# A minibinder for maize actin-depolymerizing factor 1

Target, actin-depolymerizing factor 1 from Zea mays: MANSSSGLAVNDECKVKFRELKSRRTFRFIVFRIDDTDMEIKVDRLGEPNQGYGDFTDSLPANECRYAIYDLDFTTIENCQKSKIFFFSWSPDTARTRSKMLYASSKDRFRRELDGIQCEIQATDPSEMSLDIVRSRTN

Starting binder, 78 residues: DEELSLDEEIDKMMDEAMKKAKEDYKKYGEKSITEESVSLLAKIFAMLFKRNGKGNYPLPEEVLKEEAYKALKTFLQQ

A model of the two together, with the target as the first chain:
């Protein structure tokens, strides 16, 4: 119980890839999935730095849950380049109920394993995670 | 129908439990999240985590109930 208050393990690759994204900016996004057979959270997909938000949203299956990280670059009104790391909980209504429940129960623990997340978005369809919504969170 | 696989049985139990939880939440709000509803979902989670013997299994009952409570709150409030 020391590292988790849930029945799911976190595959080490999740933390390794997230740390790599933070320190080297080697990925635009990371998509994670719960492997219901192995009962662990694993890396599902990695987004290259030249990919954008559309590539990220296209990578999310319409009928399956995912967690994800997107590293948003933006320019402030003072013309400063900044970035903000967003955590997404993608839980479409068409996903299996037990998947939605597993993702819901594990979210806080998993997010805590990924040190440095600055904002969280919960979405059940693409309109709830439009780029306008994401940008509004950069303040 | 009565010869469902373990996975199918878990899905059926989860679907039925969450359908009722949503109906009760519409009528009673947060008061619908009771020890009984949490315990039922905790049993379903126990079945799910036990079926492969992988992950962080076995789990104490307190942990299973905490997971069930978190899931209910998140699911019903979204």
């Amino acid at each position: 119980m020391a590292n988790s208050s849930s029945g799911l393990a976190v595959n080490d690759e999740c933390k390794v890839k997230f740390r790599e994204l933070k320190s080297r900016r080697t990925f635009r996004f990371i998509v994670f999935r719960i492997d219901d057979t192995d009962m662990e959270i694993k890396v599902d997909r990695l987004g290259e730095p030249n990919q954008g938000y559309g590539d990220f949203t296209d990578s999310l299956p319409a009928n399956e849950c995912r967690y994800a990280i997107y590293d948003l670059d933006f320019t402030t009104i003072e013309n400063c380049q900044k970035s903000k790391i967003f955590f997404f909980s993608w839980s479409p209504d068409t996903a299996r109920t037990r998947s939605k429940m597993l993702y819901a129960s594990s979210k806080d623990r998993f997010r805590r394993e990924l040190d440095g997340i600055q904002c969280e978005i919960q979405a059940t369809d693409p309109s709830e995670m439009s780029l306008d919504i994401v940008r509004s969170r950069t303040n | 129908d009565e010869e469902l696989s373990l996975d199918e049985e878990i899905d059926k139990m989860m679907d039925e439990a969450m359908k009722k939880a949503k109906e009760d939440y519409k009528k009673y709000g947060e008061k619908s999240i009771t020890e009984e509803s949490v315990s039922l979902l905790a049993k379903i989670f126990a079945m799910l985590f036990k079926r492969n013997g992988k992950g962080n299994y076995p789990l104490p009952e307190e942990v299973l109930k905490e997971e069930a409570y978190k899931a209910l709150k998140t699911f019903l409030q979204q």

The site centres on a target helix bearing T97, R98, M101, L102, A104 and S105, against which the binder's three helices rest. The binder loop between helices 2 and 3 reaches the target's N-terminal tail and its D36–M39 stretch.

All structures and outcomes here are a computer model's predictions, untested by experiment. Each variant is made from, and compared with, the parent sequence, meaning the best design so far. Residues belong to the binder unless marked as the target's.

## The tail and the central helix

Problem: P60 has no steady contact, V63 rests on target S5, and T74 on target A104. What do P60F, V63Y and T74L do?

Solution: The variant is about level by the score and is not kept. F60 reaches target N3, Y63 hydrogen-bonds to target S5 and R109, and L74 stays on target A104. Extra contacts need not improve a design.

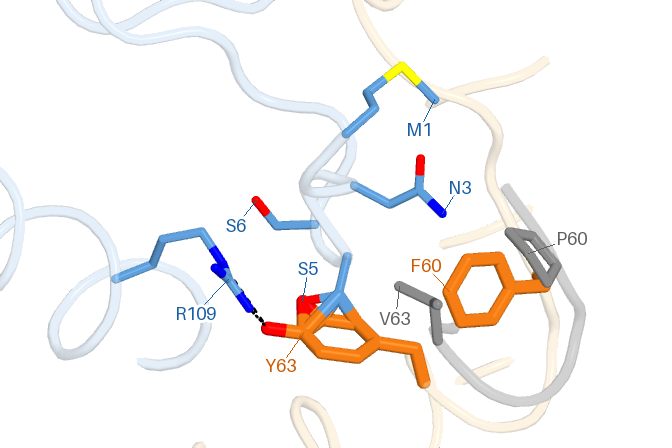
V63Y and P60F, with old side chains in gray and new in orange, beside target N3, S5 and R109 in blue. Throughout, dashed lines are the polar contacts of just the one model drawn; the description keeps to bonds found in a majority of the models.

Problem: M14 lies against target T97, R98 and M101, and F45 against target M101 and S105. How does M14E with F45S fare?

Solution: It is far inferior by the score, and the binder can no longer be placed reliably. Losing nonpolar cover around target M101 is the likely cause, though the two mutations cannot be separated.

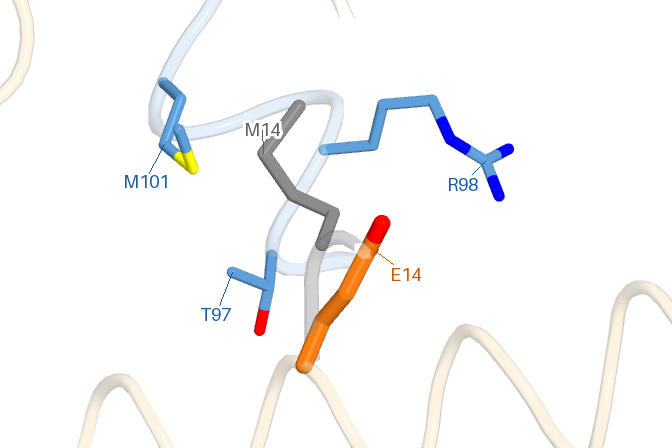
M14E with target T97, R98 and M101.

## Around the target's acidic loop

Problem: R51 forms a salt bridge and a backbone hydrogen bond with target D36, but sits near the positive target R98. P60 has no regular partner. What follows from R51H and P60M?

Solution: By the score little changes, so the parent sequence stands. Neither new residue holds a contact, and the binder shifts. Relief from repulsion may offset the lost bonds.

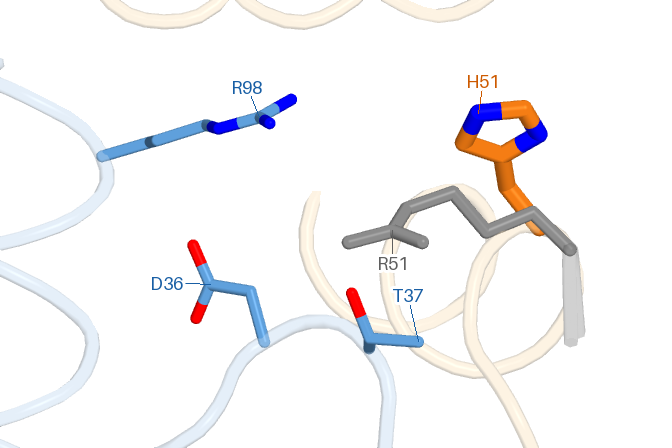
R51H with target D36, T37 and R98.

Problem: N52 hydrogen-bonds to the target backbone at T37, and N56 at target S6, G7 and L8. How do N52D and N56H compare?

Solution: This variant is slightly inferior by the score. Both new residues lean on target M39, and H56 bonds to its backbone. These contacts may not quite replace the asparagines' hydrogen bonds.

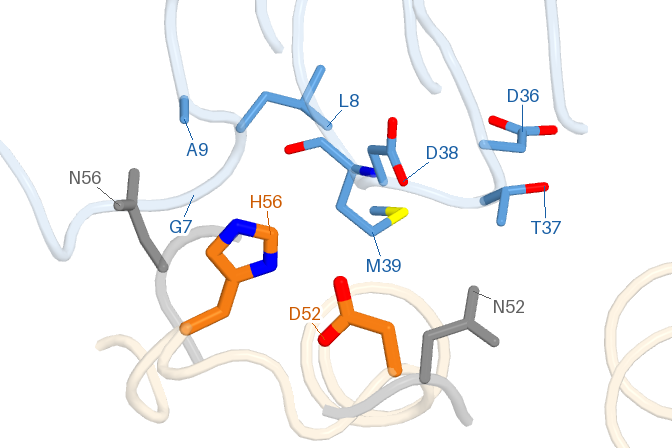
N56H and N52D with target G7, L8, T37 and M39.

Problem: D7 pairs with target R98, K54 pairs with target D38, and M14 touches target T97, R98 and M101. What happens with D7E, M14F and K54M?

Solution: The result is far inferior by the score. No trustworthy arrangement of the complex emerges, so contacts cannot show which mutation is responsible.

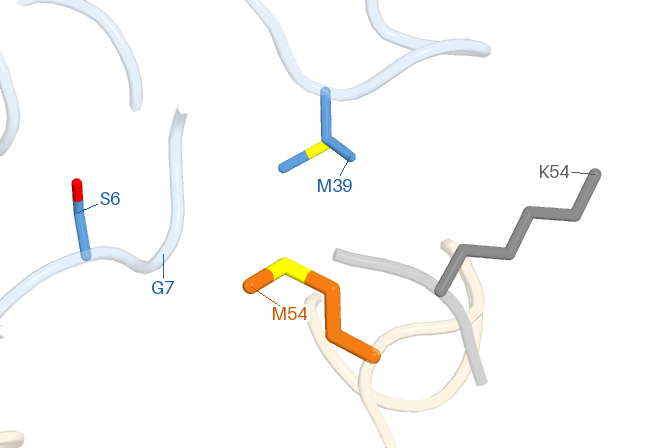
K54M, with the old binder laid onto the new pose, near target S6, G7 and M39.

## The central helix and the binder's loop

Problem: M14 sits on target T97, R98 and M101, E67 bonds to the backbone of target S6, and T74 meets target A104. What about M14F, E67M and T74I?

Solution: Far superior by the score, this variant becomes the parent sequence. F14 and I74 keep their predecessors' partners, while M67 settles on target S105. Nearby, F45, L48 and F49 gain contacts with target L102, M39 and L8, respectively. Fuller nonpolar packing probably helps, but the credit belongs to the set.

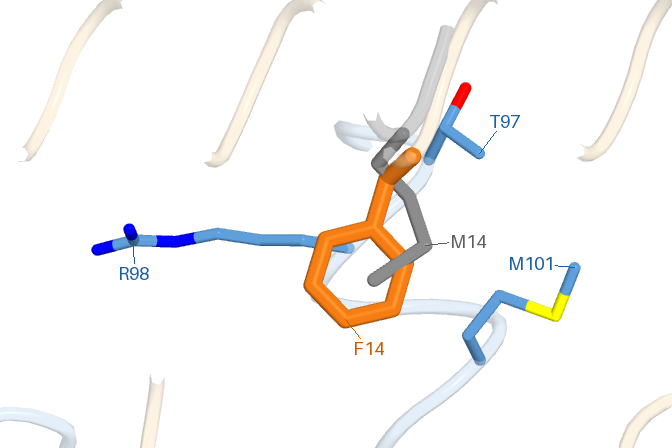
M14F with target T97, R98 and M101.

Problem: N56 now lacks a steady partner, and M67 touches target S105. What do N56F and M67Q bring?

Solution: The variant roughly ties by the score and is set aside. F56 lies against target G7, L8 and M39, and Q67 bonds to the backbone of target S6. L48 and F49 lose target M39 and L8, so packing may simply be redistributed.

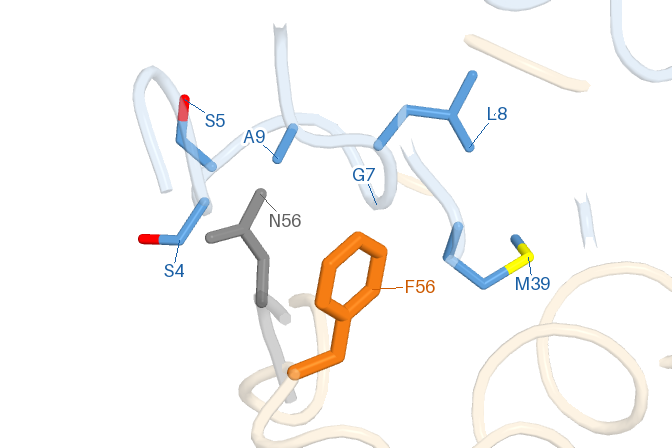
N56F with target G7, L8 and M39.

## Charges at either end of the central helix

Problem: D7 forms a salt bridge with target R98, and L59 rests on target S5 and G7. How do D7E and L59H fare?

Solution: They make no clear difference by the score and are dropped. E7 keeps the bridge and adds a backbone hydrogen bond with target R98, but approaches the negative target D36. H59 lets go of the tail. Gains and losses may cancel.

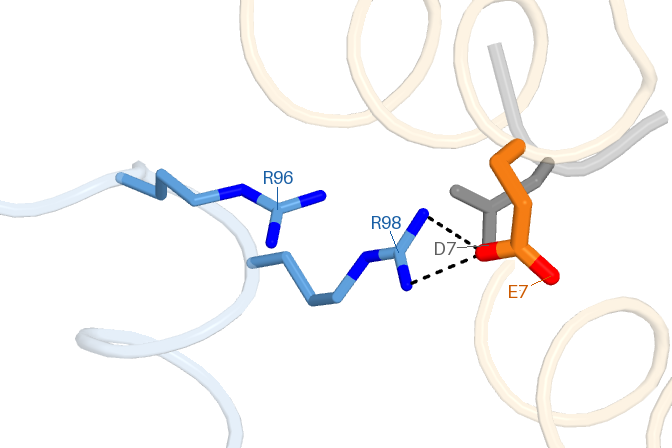
D7E with target R96 and R98.

Problem: K65 has no steady contact, M67 touches target S105, and K70 pairs with target D108 near target R112. What comes of K65A, M67F and K70E?

Solution: By the score, the variant is far inferior. A65 stays clear of the target, F67 contacts target L8, L102, S105 and R109, and E70 rests on target S105 near D108. L41, F45 and L48 each lose a contact, so the bulky ring may displace helix 2, though its effect is not isolated.

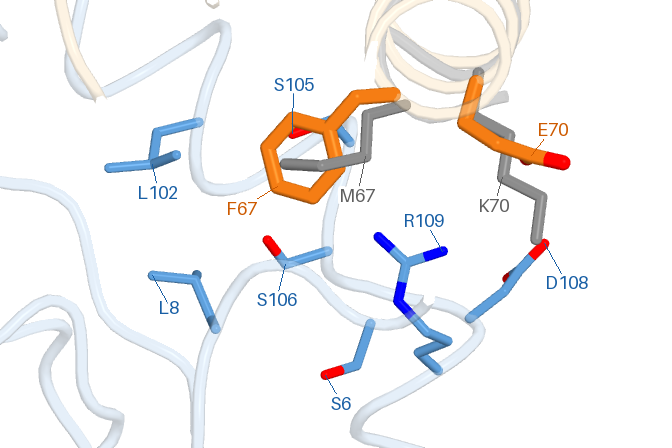
M67F and K70E with target L8, L102, S105, D108 and R109.

Problem: D7 pairs with target R98, while G55 holds no contact. What does D7E do alongside G55N?

Solution: The pair is superior by the score and is carried forward. E7 adds a backbone hydrogen bond to its bridge with target R98, N55 touches target N3, and R51 regains its bridge to target D36. Glutamate's longer reach may help, but it brings no net gain beside L59H, so the accompanying mutation seems to matter.

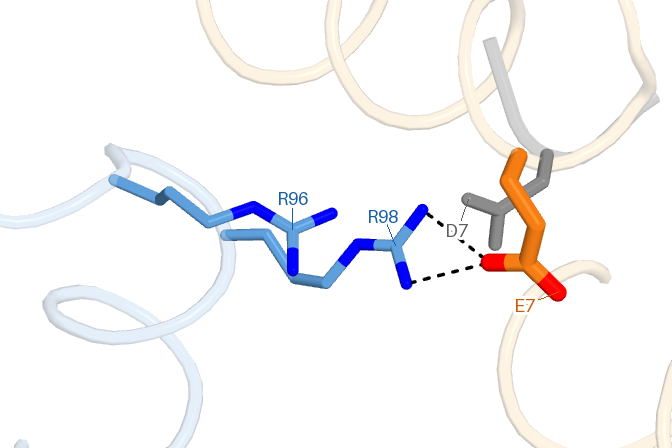
D7E beside target R96 and R98.

Problem: M47 has no regular partner, and K70 bridges to target D108 close to target R112. How do M47K and K70E compare?

Solution: This variant is slightly superior by the score and becomes the parent sequence. K47 makes no steady contact, E70 meets target S105 near the like-charged D108, and helix 1 rearranges its bonds to target R96–R98. The contacts do not readily explain the gain. It does suggest that K70E alone is not behind the drop seen with K65A and M67F.

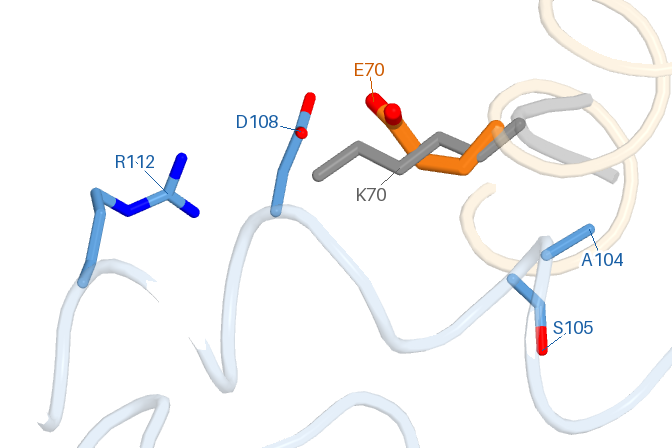
K70E with target S105, D108 and R112.

## The nonpolar patch

Problem: F14 covers target T97 and M101, and I74 touches target A104 and K107. What is the effect of F14L and I74Y?

Solution: The variant is inferior by the score. The binder shifts, leaving L14 on target R98 alone, while Y74 keeps target A104 and hydrogen-bonds to target Q122. Leucine may cover target M101 too poorly, or tyrosine's bulk may force the shift.

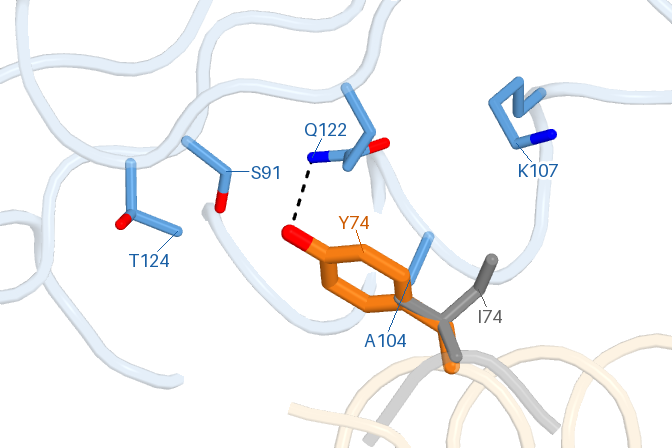
I74Y with target A104, K107 and Q122.

Problem: F49 nestles among target G7, L8, M39 and L102, and E70 lies on target S105 near D108. What do F49M and E70Y yield?

Solution: They prove slightly inferior by the score. M49 retains only target G7 and M39, and Y70 merely grazes target A104, S105 and D108. Phenylalanine probably fills the space between the target leucines better than slender methionine.

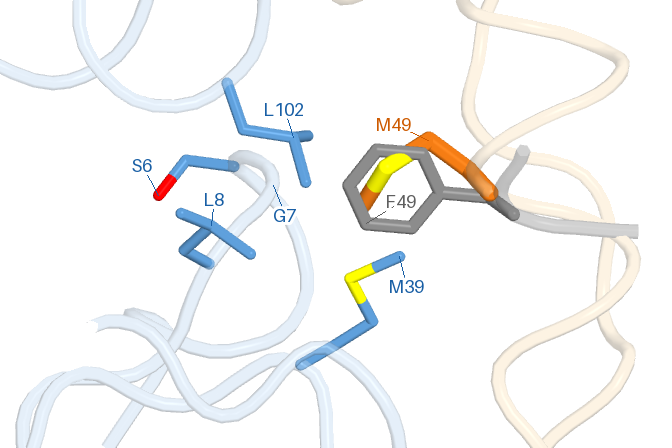
F49M with target G7, L8, M39 and L102.

## The rim of the site

Problem: A21 has no steady contact, and E66 forms a salt bridge with target R109. What happens with A21S and E66N?

Solution: The variant is comparable by the score, and the parent sequence stays. S21 finds no partner, while N66 hydrogen-bonds to target S4. One polar contact may substitute for another here.

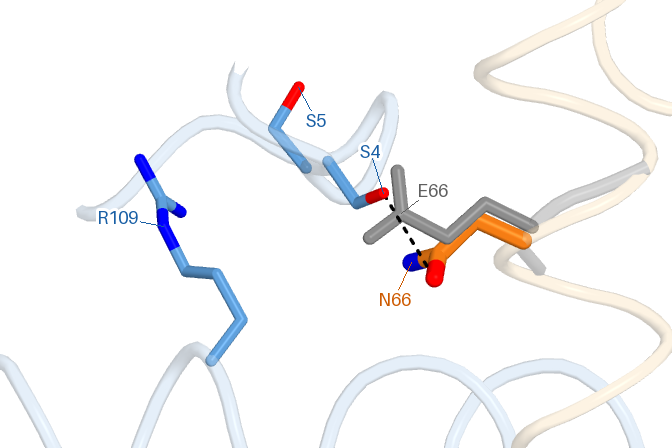
E66N with target S4, S5 and R109.

Problem: N55 now only brushes target M39, and F75 lies on target K100, M101 and A104. How do N55H and F75E fare?

Solution: The variant is slightly superior by the score, and both mutations are kept. H55 rests on target D38, E75 retains target K100 and A104, and D11 regains salt bridges to target R96 and R98. An acid may suit the surroundings of target K100, although no salt bridge appears there and neither mutation is tested alone.

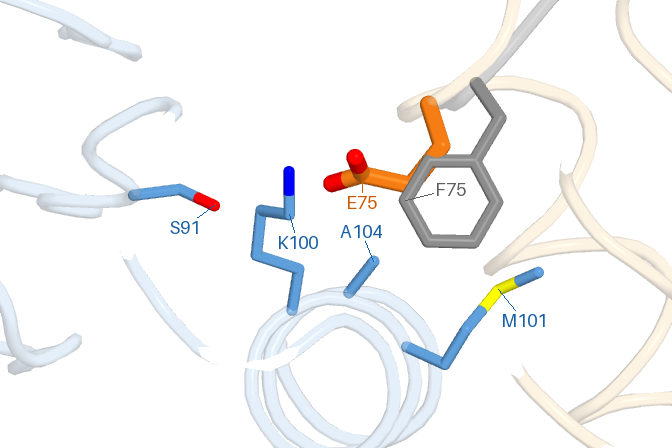
F75E with target K100, M101 and A104.

## The whole interface

The best design overall is far superior to the start by the score. It carries D7E, M14F, M47K, G55H, E67M, K70E, T74I and F75E.

Final sequence: DEELSLEEEIDKMFDEAMKKAKEDYKKYGEKSITEESVSLLAKIFAKLFKRNGKHNYPLPEEVLKEMAYEALKIELQQ

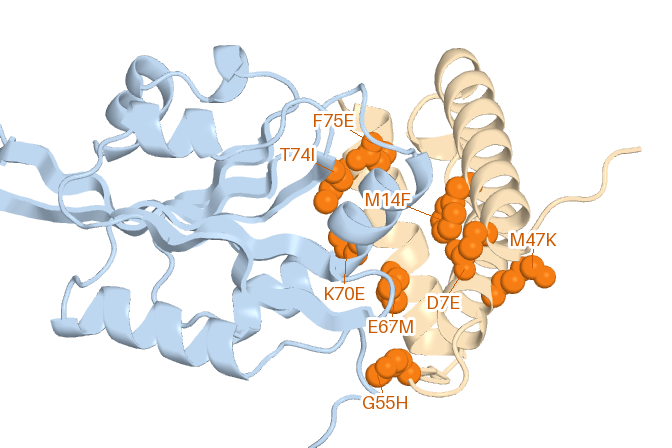
The final complex, with the target in pale blue, the binder in pale orange and side chains that differ from the start as orange spheres.

The predictions favor a nonpolar centre, with F14, M18, L41, F45 and A71 around target M101, and L48 and F49 against target M39 and L102. On helix 3, they favor medium-sized nonpolar residues: M67 on target S105 and I74 on target A104. Polar groups frame this centre. The acids at 7 and 11 meet target R98, with D11 also reaching target R96, while D15 bonds to target T97, and R51 and N52 hold target D36 and T37. Positions 51, 60, 63 and 66 appear forgiving, and 70 and 75 accept glutamate.

The predictions disfavor polar replacements at 14 and 45 together and, mildly, variants that lose the ring at 49 or the asparagines at 52 and 56. Variants with an aromatic ring at 67 or 74 also lose ground, as does the combination of D7E, M14F and K54M. Because every variant changes several residues, each preference is an inference from combinations.